Target, ribosomal RNA small subunit methyltransferase G from Pseudomonadota: MASAEKDVLAEGISVLGVERVNEQALKEYVTLLKKWNKPFNLTAVRSDRDMVVKHLLDSLSVAPYLSSVKRLCDVGTGAGLPGIPLAIYFPDTQFVLLDSNGKKTRFLEQVKSHLGLNNVEIVQARVESFQPQALFDGVISRAFADLNRMCRVTHHLLADGGLWFAMKSQTAESEISDLDATLTLQQRIDLNVPFLSDARMLAIVKKGESKE

Starting design, a 63-residue minibinder: SKEEWVKAQRDVSAKMRAAFDLEQEYVDAGLFTDEVKQMFKDLFDPLFLEFVRLFKEGYDENQ

Backbone model:
Amino acid sequence: MASAEKDVLAEGISVLGVERVNEQALKEYVTLLKKWNKPFNLTAVRSDRDMVVKHLLDSLSVAPYLSSVKRLCDVGTGAGLPGIPLAIYFPDTQFVLLDSNGKKTRFLEQVKSHLGLNNVEIVQARVESFQPQALFDGVISRAFADLNRMCRVTHHLLADGGLWFAMKSQTAESEISDLDATLTLQQRIDLNVPFLSDARMLAIVKKGESKE
Amino acid sequence: SKEEWVKAQRDVSAKMRAAFDLEQEYVDAGLFTDEVKQMFKDLFDPLFLEFVRLFKEGYDENQ
């Protein structure tokens, strides 16, 4: 990574309050992503600065809200976003990175191996077909434009009382009012991603418990 | 040479892209069984070894 990108990363980490993250591991992840991106187009982001801002800092911006989650599924993880940066930040949290595209999941296996991410499992499957051995207490994604669709198609992955973490540019009021009666909007957070002018937000939705 | 390296990298990448495309057809068709997964693993393993080898050699541009 060029020296200017290193400065942006370190400053962004400080602004987000995530100083404990293994910064060298993040840099190695970006190096691998850049090299695989050239022949395989894993992401549309090209510049070193945009890799740091739009991928690393964007992913880490939600870290303060995940501290209680022990087993998290990143659905439609793509090139591992937000899953890989978060797995680096939370080495004791179990992550499953789910994508149906084999070039994405094979890239992610290389990342896992190179960085020694023992808390990461990569699964190549369609979300509808994925049947985990144990349900998750959190589901995260930045792959869904529609909050209701995200909750519906991933409902079978999340344990009762678990949380959806929807990373979005905006959440329409109609999405909130149209949530299933068993689901509760717990928080709606405006995220301040360092050096990013685009709006970002996190919607946290709680899955009801079966108490009948 | 650098020209040989570029050609080898392009050749292995093209084979990998073709294999990714074929695998996606099995996934999309609902035919991605454990047996099919193993067949693709056998196809990809030597390609990955070559890709990683060439990737590491990229630092030796000055002969």

The target site ran from Lys35, Trp36, Lys38, Pro39 and Phe40, across Ser100 to Lys103, Arg106 and Gln110, to Gln124 and Arg126. The binder faced it with two helices and their adjoining loops. All structures and outcomes here were computed, with no affinity measurements behind them. Each trial was made from, and compared with, the working design, meaning the best so far. Replacements always refer to binder residues.

## Trial 1: positions 17, 20 and 32

The Arg17→Lys, Phe20→Tyr and Phe32→Gly variant, modelled with the target, seemed a far weaker binder and was dropped. It had no reliable pose. Binder Arg17 had hydrogen-bonded to the target's Pro39 backbone, Phe20 had nestled among target Phe40, Gly102, Lys103 and Arg106, and Phe32 had rested against target Gln124. Disturbing any of these could have been costly.

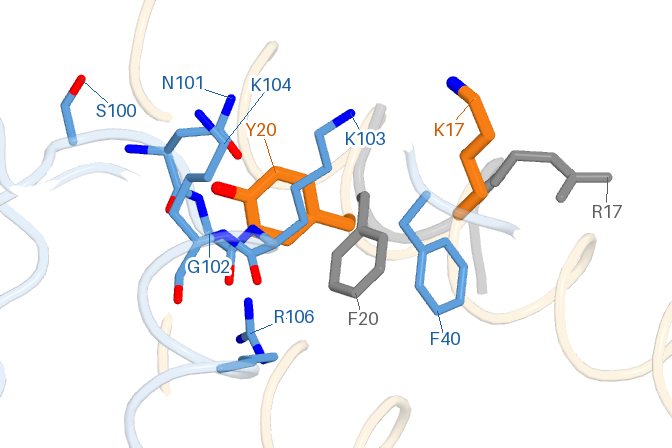
Phe20→Tyr and Arg17→Lys overlaid on the earlier pose near target Phe40, Lys103 and Arg106, with old side chains gray, new ones orange and target residues blue. Throughout, dashed lines are the polar contacts of just the one model drawn; some don't hold up in repeat predictions, and the text doesn't count them.

## Trial 2: position 32

The verdict on Phe32→Tyr was reduced predicted binding, so phenylalanine stayed. Its ring, in a binder loop, had lain against target Gln124. An added hydroxyl may have been awkward to accommodate, but the variant's placement was too uncertain to tell.

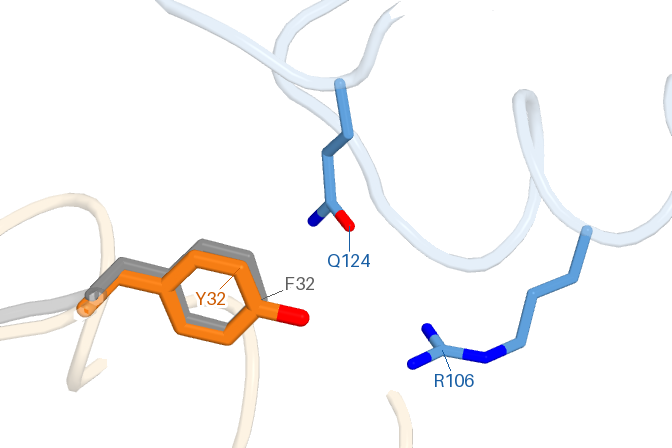
Phe32→Tyr overlaid on the earlier pose, with target Arg106 and Gln124.

## Trial 3: position 44

According to the structural model, Phe44→Leu greatly increased binding, and it entered the working design. The phenylalanine, on the second helix, had pressed against target Arg106, whereas leucine only grazed it. That arginine changed salt-bridge partners from binder Glu23 to Asp45. The smaller side chain plausibly gave it room for a more favorable charge pairing.

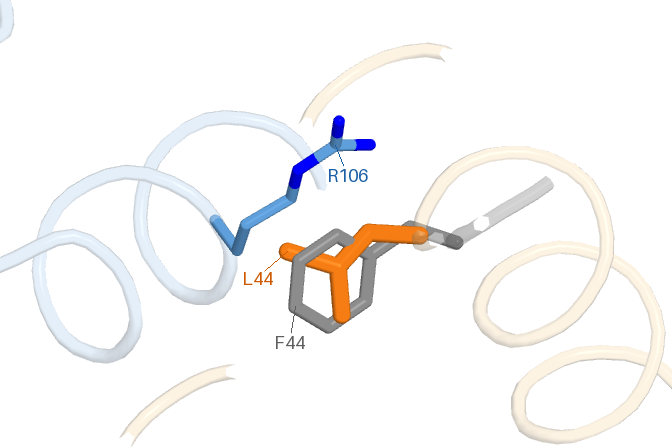
Phe44→Leu beside target Arg106.

## Trial 4: positions 9, 13 and 62

If tested, Gln9→Tyr, Ser13→Phe and Asn62→Asp together were expected to beat the working design, and all were carried forward. On the first helix, Phe13 covered target Pro39 and Phe40, which serine had scarcely reached, and Tyr9 brushed the same proline. Binder Asp62 made no lasting contact.

Elsewhere, binder Val27 gained a backbone hydrogen bond to target Arg126, and binder Phe48 and Val52 met target Phe40 and Trp36, respectively, although binder Arg17 lost its hydrogen bond. Burying more nonpolar surface probably helped, but no replacement was isolated.

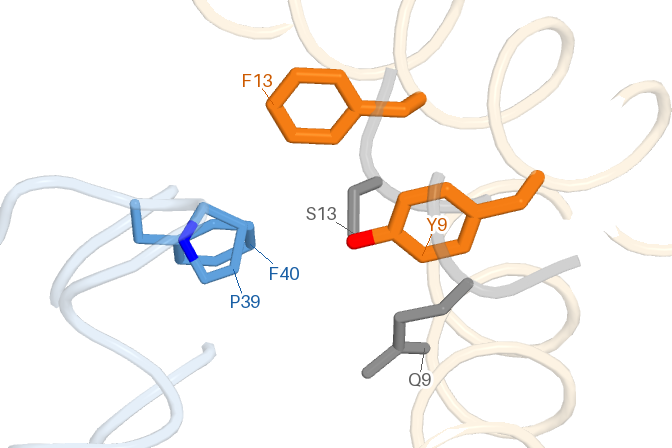
Ser13→Phe and Gln9→Tyr with target Pro39 and Phe40.

## Trial 5: positions 27, 48 and 55

The computed reading of Val27→Tyr, Phe48→Trp and Phe55→Tyr was a probable large loss in affinity, and they were discarded. Binder Val27 had adjoined target Arg126, while Phe48 and Phe55 on the second helix had both met target Trp36. All three side chains grew, so crowding was possible, though no dependable pose showed it.

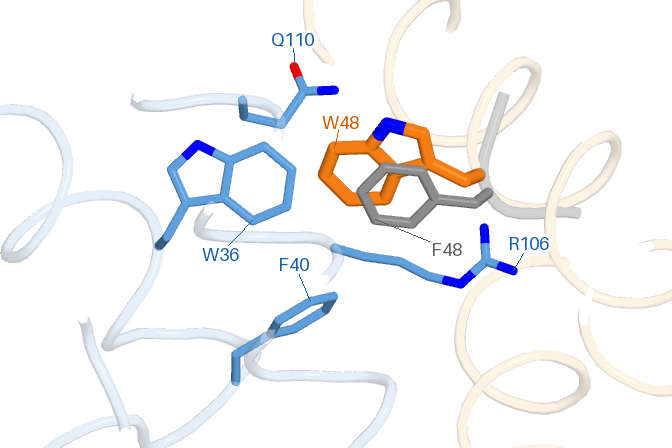
Phe48→Trp overlaid on the earlier pose, with target Trp36, Phe40, Arg106 and Gln110.

## Trial 6: positions 32, 37 and 56

With Phe32→His, Lys37→His and Lys56→Gln, predicted affinity came out far behind the working design, and the new contacts were uncertain. Binder Phe32 had leaned on target Gln124, and binder Lys37 had hydrogen-bonded to its backbone. Histidine, more polar than phenylalanine and shorter than lysine, may have served neither role. Binder Lys56 had only skimmed the target.

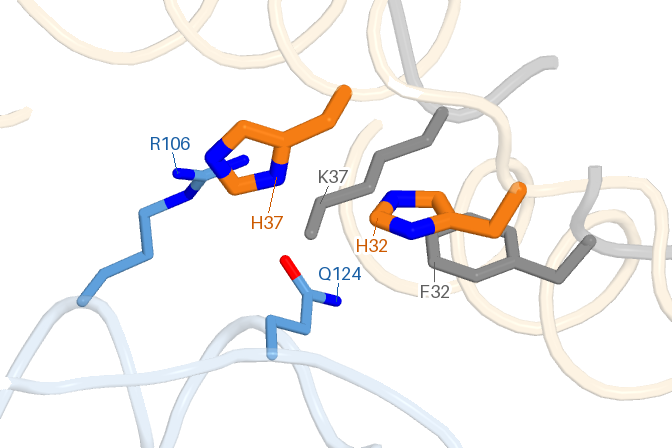
Lys37→His and Phe32→His with target Arg106 and Gln124.

## Trial 7: positions 13, 21 and 28

Modelled in complex, the Phe13→Ile, Asp21→Ala and Asp28→Asn variant appeared much weaker and was set aside. Local contacts did not explain this: Ile13 still met target Pro39 and Phe40, and the other two positions hardly took part. Binder Arg17 regained its hydrogen bond, but binder Gln24 lost one to target Asn101, and the packing gained by binder Phe48 and Val52 in trial 4 disappeared.

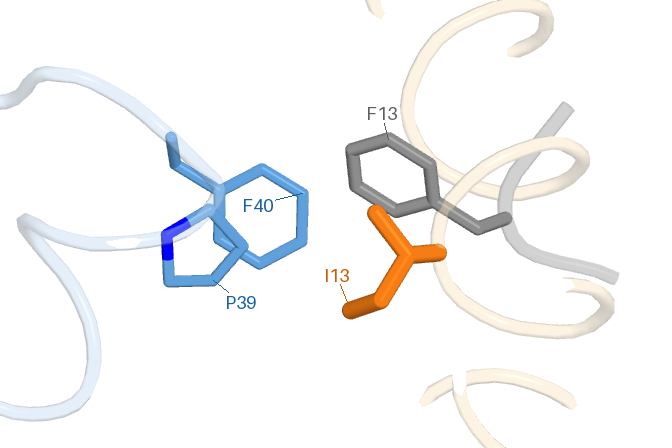
Phe13→Ile with target Pro39 and Phe40.

## Trial 8: positions 20, 40 and 45

For Phe20→Trp, Phe40→Ala and Asp45→Glu, the predicted verdict was sharply reduced binding, without a trustworthy pose. Tryptophan may have been too large beside target Gly102 and Lys103, and the longer glutamate may have strained the salt bridge to target Arg106. The binder's own Phe40 had made no steady target contact, but could have supported the fold.

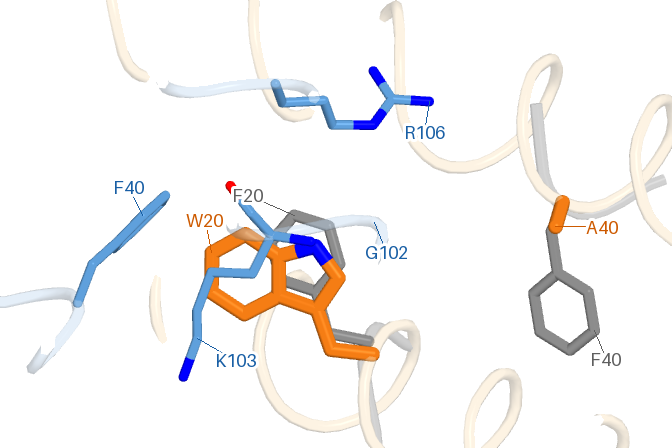
Binder Phe20→Trp and Phe40→Ala overlaid on the earlier pose, with target Phe40, Gly102, Lys103 and Arg106.

## Trial 9: position 55

In the structural model, Phe55→Leu greatly decreased binding, and the working design stood. Leucine kept contact with target Lys35 and Trp36 but no longer reached Pro39, and binder Val27 lost its backbone hydrogen bond to target Arg126. In this sequence, the ring's greater reach apparently helped seat the binder.

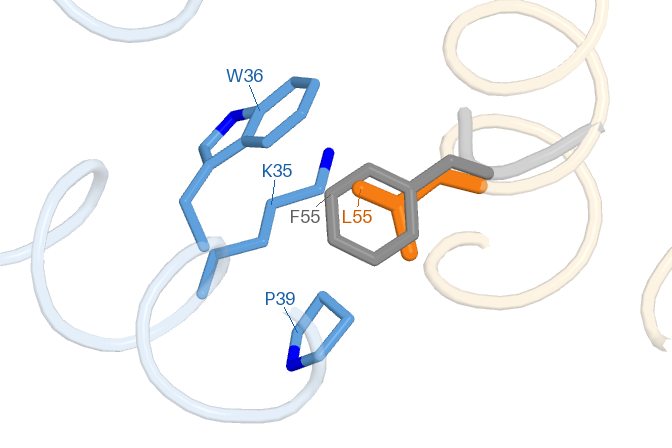
Phe55→Leu with target Lys35, Trp36 and Pro39.

## Trial 10: positions 13, 16 and 48

A test of Phe13→Val, Met16→Trp and Phe48→Leu was expected to put them far behind the working design. Trp16 added contact with target Trp36, but Val13 and Leu48 both lost target Phe40, and Leu48 also left target Arg106. That arginine switched back from binder Asp45 to Glu23, and binder Gln24 and Val27 lost hydrogen bonds. These losses seemingly outweighed the renewed contacts of binder Arg17.

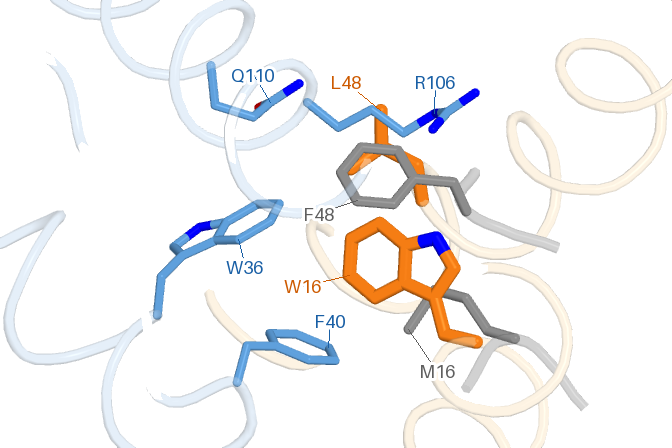
Phe48→Leu and Met16→Trp with target Trp36, Phe40, Arg106 and Gln110.

## Trial 11: positions 13, 48 and 55

The prediction for Phe13→Val, Phe48→Thr and Phe55→Leu was a probable gain in affinity, and this became the working design. Thr48 stayed against target Trp36, Arg106 and Gln110 and added a hydrogen bond to the arginine, which a phenyl ring could not offer. It left target Phe40, but Val13 still met that ring and target Pro39. Leu55 retained only target Lys35. Binder Met16 reached target Trp36 and binder Arg17 recovered its contacts, while binder Gln24 lost its hydrogen bond and Val52 left target Trp36.

Leu55 alone had fared badly, as had Val13 in other company. This suggested that Thr48 changed what the interface could accommodate, although it was never tried alone.

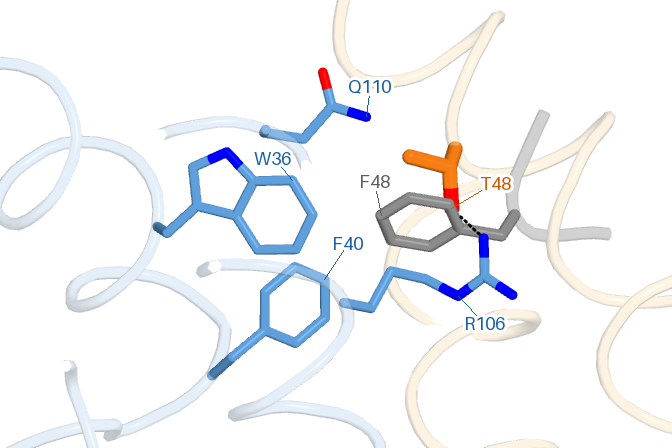
Phe48→Thr with target Trp36, Phe40, Arg106 and Gln110.

## Trial 12: positions 28, 30 and 55

The computed affinity of the Asp28→Pro, Gly30→Gln and Leu55→Ile variant fell far behind the working design, and its pose was unresolved. Binder positions 28 and 30 had merely brushed target Arg126, but proline can disrupt a helix and losing glycine can strain a loop. Isoleucine's different branching may also have fitted poorly against target Lys35.

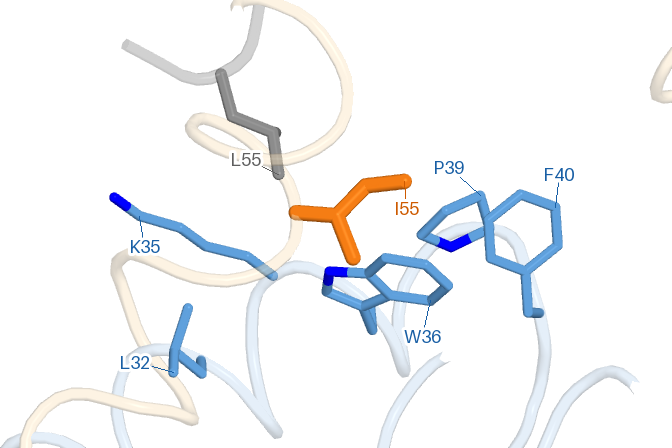
Leu55→Ile overlaid on the earlier pose, near target Lys35, Trp36 and Pro39.

## Trial 13: positions 20, 28 and 51

The Phe20→Leu, Asp28→Tyr and Phe51→Ile variant looked a far weaker binder when modelled, and could not be placed reliably. Both binder rings had flanked target Phe40, with Phe51 also meeting target Trp36 and Pro39. Smaller aliphatic side chains may have left gaps there, though an effect of Tyr28 could not be excluded.

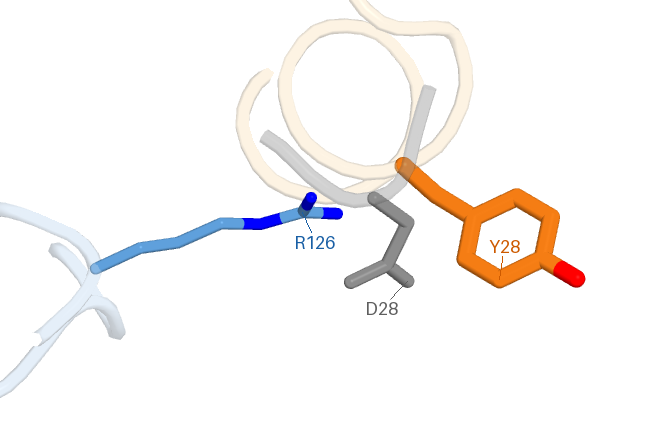
Asp28→Tyr overlaid on the earlier pose, with target Arg126.

## Trial 14: positions 23, 27 and 29

The verdict on Glu23→Leu, Val27→Arg and Ala29→Val was greatly reduced predicted binding, with no clear arrangement of the complex. Leucine could not reproduce the glutamate's hydrogen bond to target Gln124, and Arg27 may have been repelled by target Arg126. Binder Ala29 had lain outside the interface.

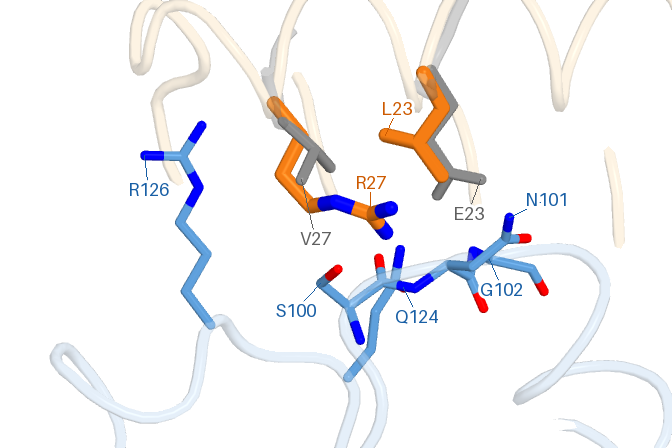
Val27→Arg and Glu23→Leu overlaid on the earlier pose, near target Ser100, Gln124 and Arg126.

## Trial 15: position 24

According to the model, Gln24→Thr left binding essentially unaffected, and glutamine was retained. It had lightly touched target Ser100, Asn101 and Gly102, whereas the shorter threonine made no persistent contact. Those glancing contacts apparently contributed little.

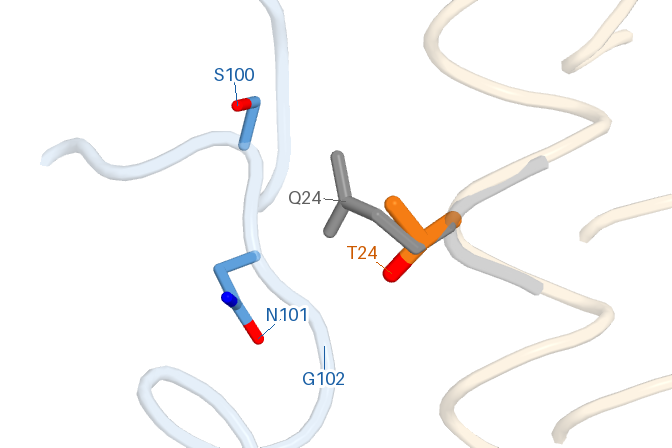
Gln24→Thr with target Ser100, Asn101 and Gly102.

## Trial 16: position 61

If tested, Glu61→Ala was expected to finish about level with the working design, and it was not adopted. This loop glutamate had only grazed target Lys38, and alanine lost that touch. Such a loose pairing of opposite charges was probably worth little.

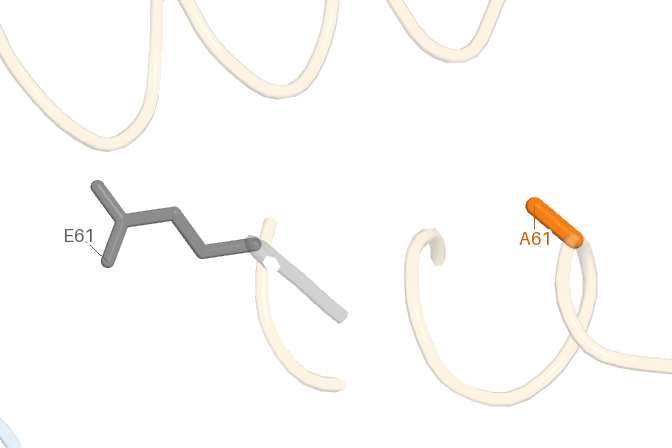
Glu61→Ala with the old binder overlaid on the new pose and no target residue near enough to draw.

## Trial 17: positions 27, 44 and 48

The reading of Val27→Lys, Leu44→Gln and Thr48→Asp was a large predicted loss in affinity. Lys27 hydrogen-bonded to the target's Ser100 backbone, Gln44 stayed against target Arg106, and Asp48 formed a salt bridge with that arginine. However, position 48 lost target Trp36 and Gln110, binder Phe20 lost target Gly102 and Arg106, and binder Glu23 lost its bond to target Gln124. The new polar pairings probably could not repay the lost packing and the cost of shedding water.

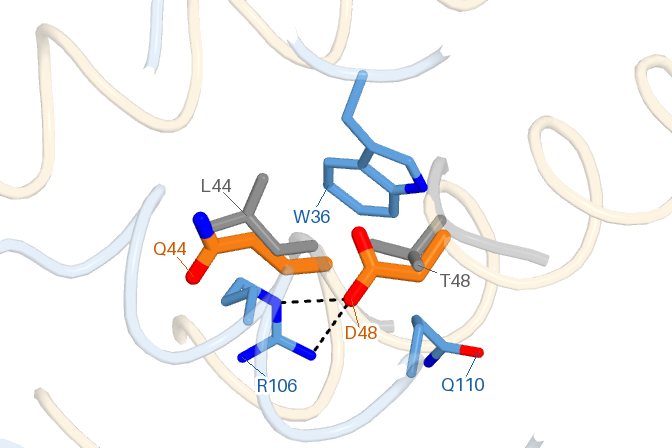
Thr48→Asp and Leu44→Gln with target Trp36, Arg106 and Gln110.

## The overall best design

The best design was that of trial 11: SKEEWVKAYRDVVAKMRAAFDLEQEYVDAGLFTDEVKQMFKDLLDPLTLEFVRLLKEGYDEDQ

It carried Gln9→Tyr, Ser13→Val, Phe44→Leu, Phe48→Thr, Phe55→Leu and Asn62→Asp. It was predicted to bind far better than the start, with a confidently modelled interface.

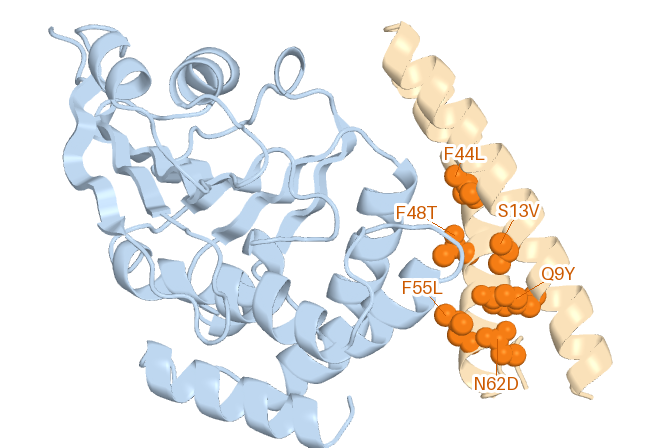
The final complex, with the target pale blue, the binder pale orange and side chains that differ from the start as orange spheres.

The predictions favored nonpolar cover over target Lys35, Trp36, Pro39 and Phe40, supplied by binder Val13, Met16 and Leu55 and the rings of Phe20 and Phe51. The preferred size at positions 13 and 55 appeared to depend on the rest of the interface. Around target Arg106, they favored modest bulk beside polar partners: binder Leu44 for packing, Asp45 for a salt bridge and Thr48 for a hydrogen bond.

In the favored design, binder Glu23, Phe32 and Lys37 held target Gln124, binder Arg17 bonded to the target's Pro39 backbone, and binder Asp60 and Asp62 paired with target Lys38. Binder positions 24 and 61 tolerated smaller side chains.

The predictions argued against tyrosine at binder position 32, phenylalanine at 44, and Phe55→Leu on its own. Less certainly, since these came in groups, they disfavored replacing the rings at 20 and 51, bulky or positive residues at 27, proline at 28, and trading packing for charge at 48.